Biochemist: The target is a PqqD family protein from Anaerococcus.

Target sequence: MNFEIDQIPVRNTESYFDEEKKIYVLKMYHKGLNHKLAQKFFKKPKYSNIKLDELGSLVWKNINGTNTIEDIAKIIDEKYGQAADPLYKRLFKYLILLEKNKFIVIKKD

Starting minibinder: MSEEEEALIDYLLLWGSSSSAYDYEQAKKNGGEEAVKRFLRKELKKVIKNFDDEEEAKKLKEELDKILN

This is the structural model for those sequences.
Amino acid sequence: MNFEIDQIPVRNTESYFDEEKKIYVLKMYHKGLNHKLAQKFFKKPKYSNIKLDELGSLVWKNINGTNTIEDIAKIIDEKYGQAADPLYKRLFKYLILLEKNKFIVIKKD
Amino acid sequence: MSEEEEALIDYLLLWGSSSSAYDYEQAKKNGGEEAVKRFLRKELKKVIKNFDDEEEAKKLKEELDKILN
Repeated sequence: MNFEIDQIPVRNTESYFDEEKKIYVLKMYHKGLNHKLAQKFFKKPKYSNIKLDELGSLVWKNINGTNTIEDIAKIIDEKYGQAADPLYKRLFKYLILLEKNKFIVIKKD
Repeated sequence: MSEEEEALIDYLLLWGSSSSAYDYEQAKKNGGEEAVKRFLRKELKKVIKNFDDEEEAKKLKEELDKILN
């Protein structure tokens, strides 16, 4: 599955910003996982807190229901430059992982 | 590879860095099965250190060891 740079991702899970570490933490409900995987990870808690890294947090911060993927890429490039290279390939794979696991959806027209 | 194994790898990659999905694909394209296993073992060690929930970390390791060993 491939995205187009003019698509708009939208957050599809709860999150909070960790002020000390300056990263976002995403709530991943176990019932939203693959059903066989969910059965293997017993409830307690019923969700996991997924800590993003700094770059992933910048991506998540800018998934606001308005930014296109291209808009997000430009924001990352401005802050990280070559450190984010290959920018689009990395970003697309990350967004595909997030969408596949239901942390985001693509806005419908 | 089964849907369950793919989902387990995705779960590991979510706990990894924002580059982990790309790096996984690079290992697959450039190095084959043994490079992928080396990547996943390295990733697993890094991810386990960051878990708050020791039981969840133990379970993740148990499931991934079935694929990696």

Structural biologist: Every structure and outcome here comes from computational prediction, and none is measured in an experiment.

Biochemist: What happens with E4T, D53E and E63R in the binder?

Structural biologist: That candidate is expected to be a weaker binder than the start. E4, in helix 1, rests against target K36, and E63, in helix 4, forms a salt bridge with target K40. Both contacts disappear, plausibly because threonine is short and arginine shares the lysine's positive charge. The binder's loop residue D53 has little contact to lose.

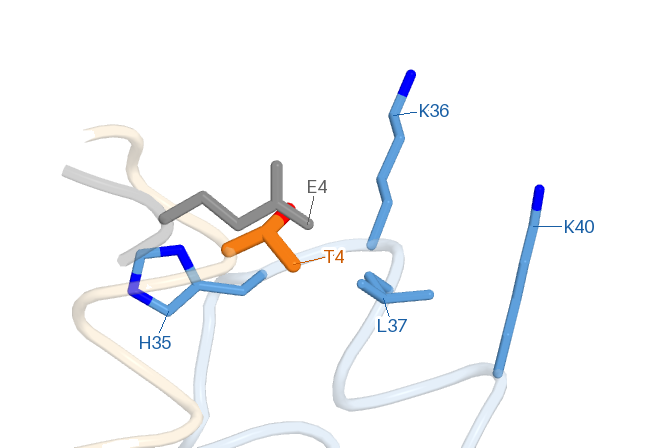
Binder E4T with target K36, L37 and K40; close-ups show old side chains in gray, new ones in orange and target residues in blue. These views use one predicted model apiece and draw its polar contacts as dashes; a bond that most other predictions lack is treated as absent in the text.

Biochemist: How about Y11E, Y22Q and E56S?

Structural biologist: Binding is far less likely, by the model, which finds no reliable placement for the binder. In the start, Y11 lies against target M28, L33 and F41, while Y22, in helix 2, covers target P86, K89, R90 and K93. Y11 and E56 both hydrogen-bond to target S48. Removing two aromatic rings and putting a charge beside nonpolar residues could explain the result.

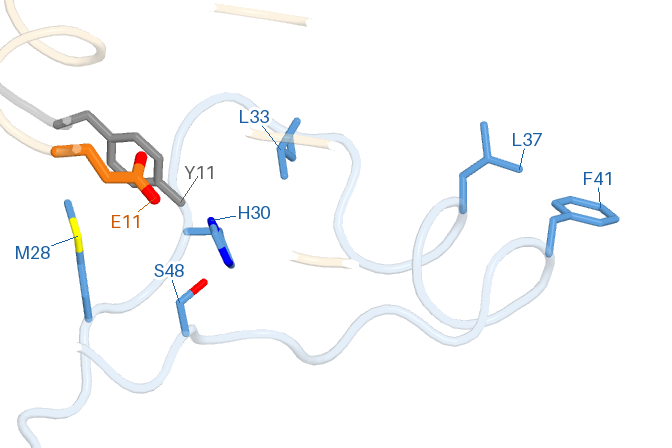
Binder Y11E with target M28, L33, F41 and S48.

Biochemist: And N50Q, K59R, L60V and K66R?

Structural biologist: The set is computed to be unfavorable. In helix 4, R59 hydrogen-bonds to the backbone of target F41 but gives up the lysine's contact with target K40. V60 still touches F41, R66 no longer puts a like charge near K40, and position 50 stays peripheral. Binder Y11 loses its bond to target S48, but with gains elsewhere the cause is unclear.

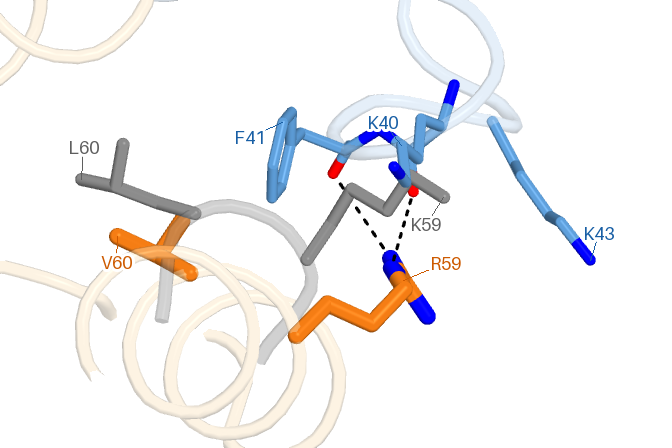
Binder K59R and L60V with target K40, F41 and K43.

Biochemist: What do E3L, D10Y and E56Q do?

Structural biologist: They give a poorer predicted binder. In helix 1, Y10 keeps the aspartate's packing against target L97 and K100 but has no charge for the salt bridge with K100. Q56 moves from target F41 to F42, and both it and Y11 lose their hydrogen bonds to target S48. Position 3 is marginal. The added nonpolar contacts apparently fail to repay these polar losses.

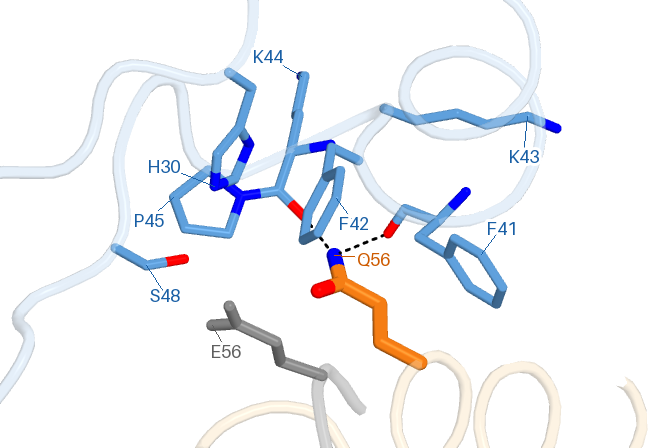
Binder E56Q with target F41, F42 and S48.

Biochemist: Suppose the replacements are E4D, S17R and S18R.

Structural biologist: That candidate underperforms badly in silico. S18, in the loop after helix 1, hydrogen-bonds to target D53 through both backbone and side chain. Arginine keeps only the backbone bond and extends against target G56 and V59, a largely nonpolar setting for a charge. R17 sits near target R90, where repulsion is plausible. D4 retains the contact with target K36.

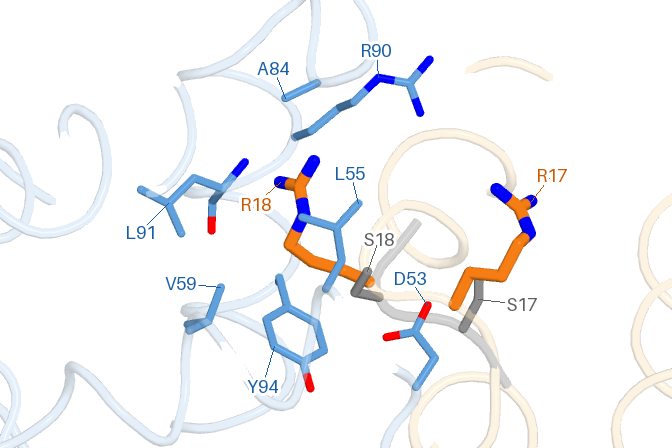
Binder S18R and S17R with target D53, L55, V59, R90 and Y94.

Biochemist: What about L13H, D52K, K59M and E63W?

Structural biologist: The result is expected to be a weaker binder. H13 still meets target L97, and M59 still meets target K40 and F41. However, reversing the charge at loop position 52 removes a salt bridge with target K51, and W63 touches K40 without pairing with its charge. A new bridge from binder E55 to target K44 seemingly does not compensate.

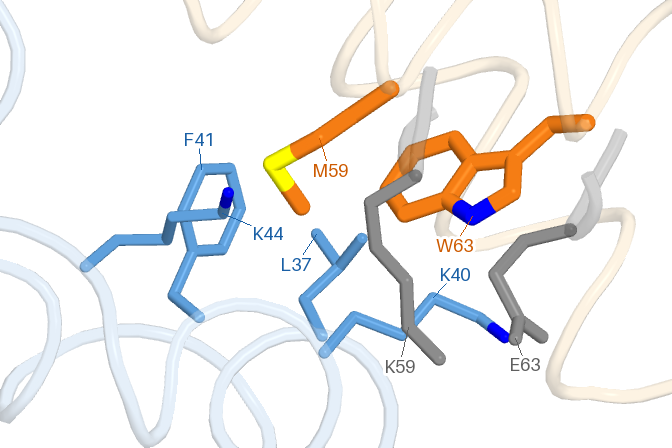
Binder K59M and E63W with target L37, K40, F41 and K44.

Biochemist: How do E4W, D10N and S18V fare?

Structural biologist: This candidate is less likely to bind, by the model, and the start remains the incumbent. W4 spreads beyond target K36 onto L37, K40 and F41. But neutral N10 loses the bridge to target K100, and V18 loses both hydrogen bonds to target D53. I infer that those partners matter more than the extra surface tryptophan covers.

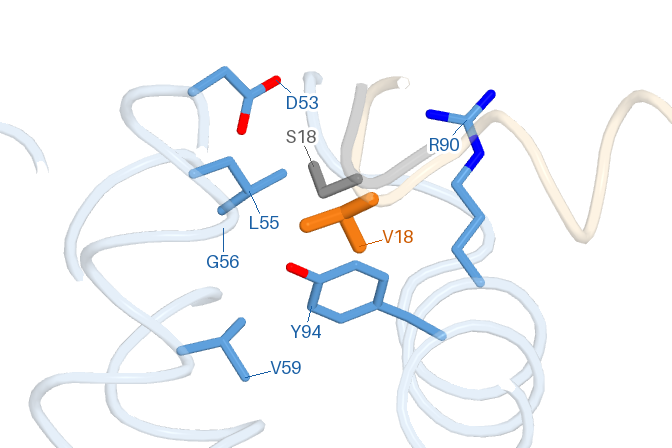
Binder S18V with target D53, L55 and Y94.

Biochemist: What comes of W15Y, S17P, K42A and L60F?

Structural biologist: This is a better predicted binder, and all four replacements carry forward. At the end of helix 1, Y15 keeps the tryptophan's contact with target I50 but lets go of N49. P17 only grazes target D53, position 42 in helix 3 stays off the interface, and F60 loses the leucine's contact with target F41. The contacts do not explain the gain. Proline might stiffen the loop ahead of S18, but that is conjecture.

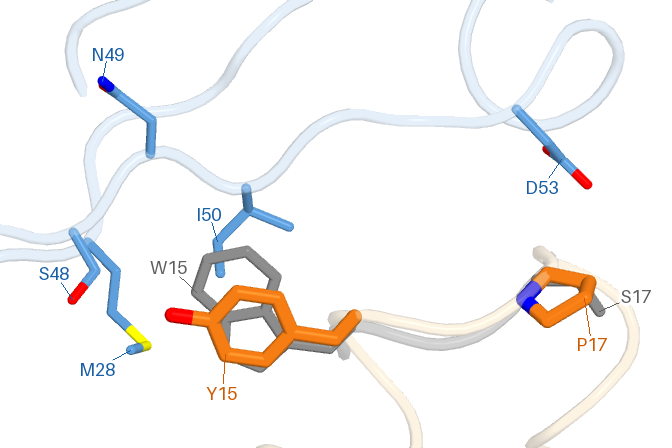
Binder W15Y and S17P with target N49, I50 and D53.

Biochemist: On that incumbent, what about Y11L, E34K and K59A?

Structural biologist: The candidate outperforms it in silico and becomes the incumbent. Y11 lies against target M28 and F42; leucine keeps both and adds L37, suggesting that this nonpolar patch needs no aromatic ring. A59 settles against target F41, which the lysine now scarcely reaches. K34, in helix 3, makes no lasting contact, while binder E6 gains a salt bridge with target K100. No single replacement can take the credit.

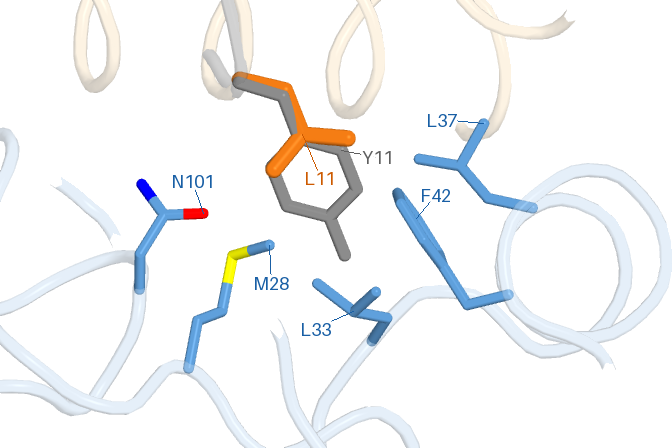
Binder Y11L with target M28, L37 and F42.

Biochemist: And D10Q, L11I and L14W?

Structural biologist: Together they are computed to be strongly unfavorable. Q10 loses the aspartate's bridge to target K100 and its hydrogen bond to target N101. I11 only brushes target F41 and F42. L14 nestles among target L97, N101 and F103, whereas tryptophan lies against M28 and hydrogen-bonds to N101. This face of helix 1 seems sensitive to shape as well as hydrophobicity.

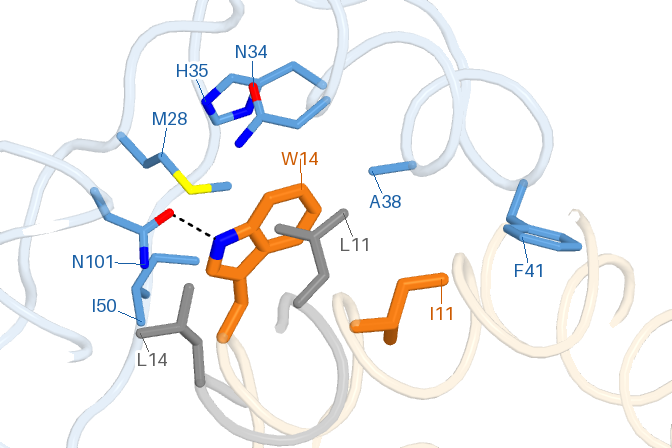
Binder L14W and L11I with target M28, F41 and N101.

Biochemist: What follows from D10N, Y15L and A21E?

Structural biologist: A much weaker binder is expected. N10 again loses the bridge to target K100, and L15 hardly reaches target I50. In helix 2, E21 keeps the alanine's contacts with target K93 and L97 and forms its own bridge to K100. Supplying the acid from there does not rescue the candidate, perhaps because it also puts a charge against L97.

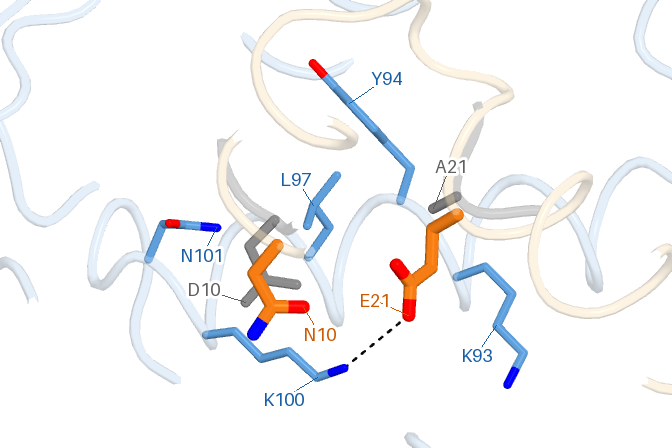
Binder D10N and A21E with target K93, L97, K100 and N101.

Biochemist: How about S2T, E3P and D23Y?

Structural biologist: Predicted binding is essentially unchanged, so the incumbent stays. T2 makes no lasting contact, P3 skims target N34 as the glutamate does, and Y23, in helix 2, just reaches target D85 and R90. All lie at the fringe, which fits the neutral result.

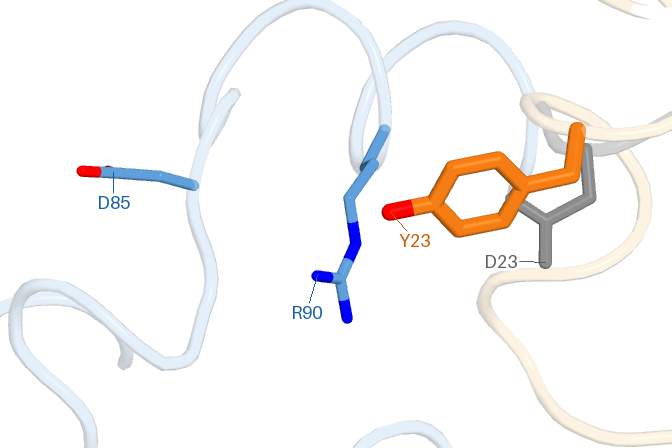
Binder D23Y with target D85 and R90.

Biochemist: What do L13V, L14E and E56I do?

Structural biologist: They make a far poorer predicted binder, with no dependable docked arrangement. In the incumbent, both leucines lie against target L97, and E56 hydrogen-bonds to target S48. Burying glutamate beside L97 and F103 would probably be costly, though the shorter valine and isoleucine's lack of a polar group may contribute.

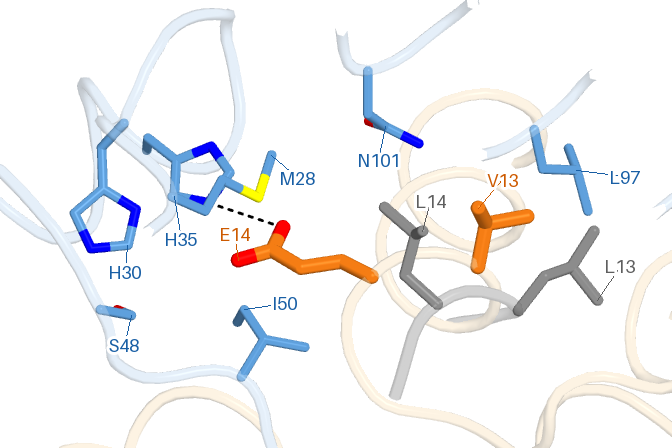
Binder L14E and L13V with target M28, I50, L97 and N101.

Biochemist: And E25P, D52Y and E56M?

Structural biologist: That candidate is far less likely to bind, by the model. Y52 rests on target N49 but loses the aspartate's hydrogen bond to it and the bridge to target K51. M56 touches target F41 and gives up the bond to S48. P25 still meets target K93, although proline may strain helix 2. Binder D10 also loses hold of target N101.

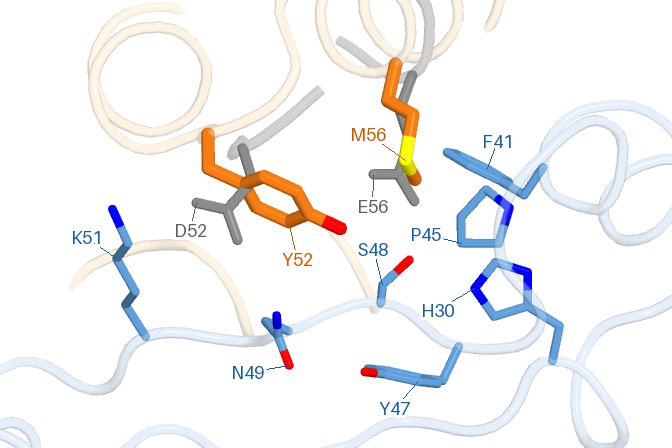
Binder E56M and D52Y with target F41, S48, N49 and K51.

Biochemist: What happens with L12F, D23Y and E43N?

Structural biologist: The candidate is expected to be a stronger binder and takes over as the incumbent. Positions 12 and 43, in helices 1 and 3, have no lasting target contact before or after, and Y23 only brushes target D85, P86 and R90. Elsewhere, Y15 gains target M28 and E63 gains target K40, so the effect may be indirect. D23Y also appears in the neutral candidate, so it cannot simply be credited.

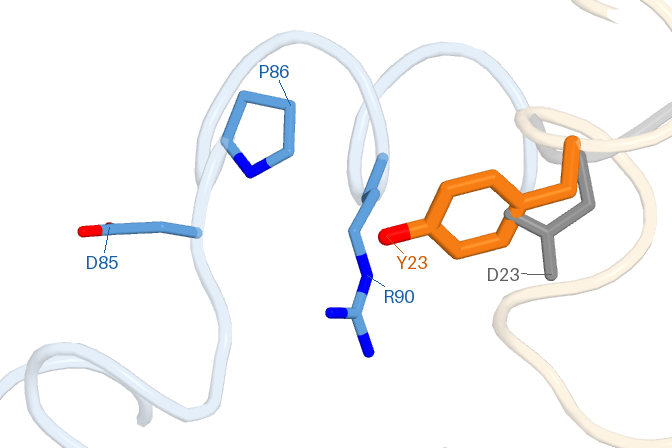
Binder D23Y with target D85, P86 and R90.

Biochemist: How do E3S, S18I, A21F and D52N compare?

Structural biologist: They underperform by a wide margin in silico. I18 and F21 both touch more of the target, reaching G56 and V59, and I96, respectively. Yet I18 lacks serine's side-chain bond to target D53, and N52 loses the bridge to target K51. Binder D10 parts from target N101, while position 3 remains marginal. The added bulk may be shifting the binder off its polar partners.

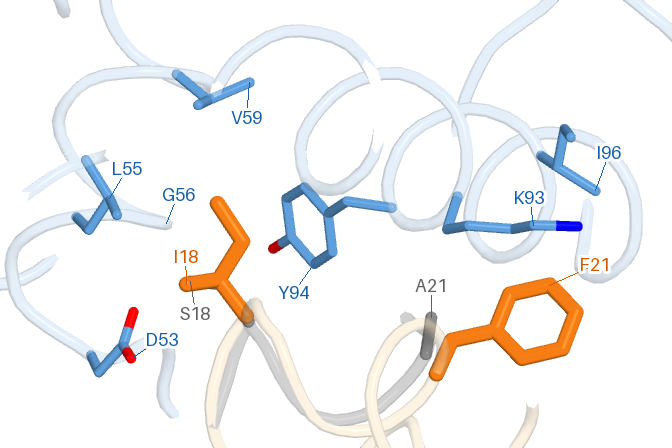
Binder S18I and A21F with target D53, G56, V59, K93 and I96.

Biochemist: What about A21E, Y23F and D52N?

Structural biologist: The combination is computed to be highly unfavorable. E21 lies against target K93 and L97, this time without a salt bridge, and F23 loses the tyrosine's faint contacts. N52 bonds to the backbone of target N49 but cannot replace the charge pair with K51. Binder D10 also loses target L97 and N101.

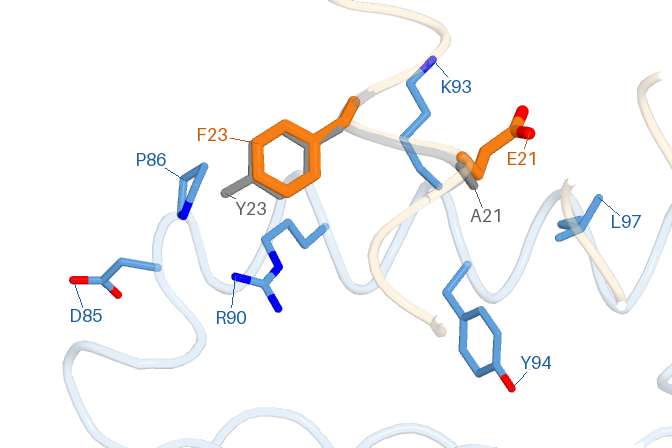
Binder A21E and Y23F with target D85, R90, K93 and L97.

Biochemist: Which design is best overall?

Structural biologist: The one carrying W15Y, S17P, K42A and L60F, then Y11L, E34K and K59A, then L12F, D23Y and E43N. It is a far better predicted binder than the start, with a confidently modelled interface.

Its sequence: MSEEEEALIDLFLLYGPSSSAYYYEQAKKNGGEKAVKRFLRANLKKVIKNFDDEEEAKAFKEELDKILN

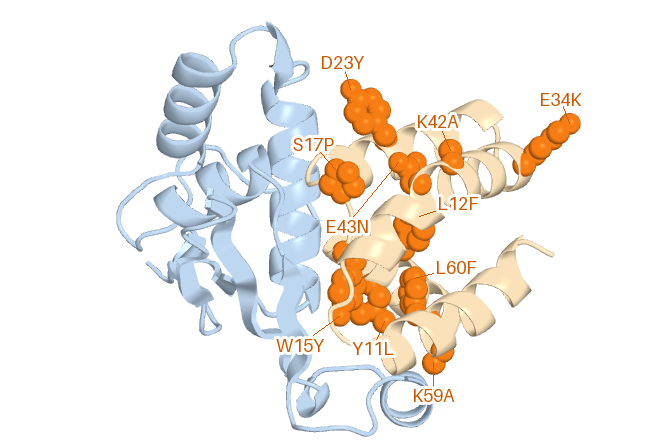
The final complex, with the target pale blue, the binder pale orange and side chains that differ from the start as orange spheres.

Biochemist: What does this target want from a binder?

Structural biologist: The predictions favor a nonpolar face on helix 1: L11 against target M28, F41 and F42, L13 and L14 against target L97, and an aromatic residue at 15 against target I50. In helix 2, they favor a small A21 beside target L97 and the Y22 ring across target P86 to K93.

Around that core, they favor acids facing the target's lysines, with D10 at K100, D52 at K51 and E63 at K40, plus hydrogen bonds from S18 to target D53 and from E56 to target S48. Every candidate replacing one of those five does worse, though always alongside other replacements. The predictions argue against charges at 11, 14 or 21, bulk at 14, 18 or 21, and trading a matched polar partner for more nonpolar contact.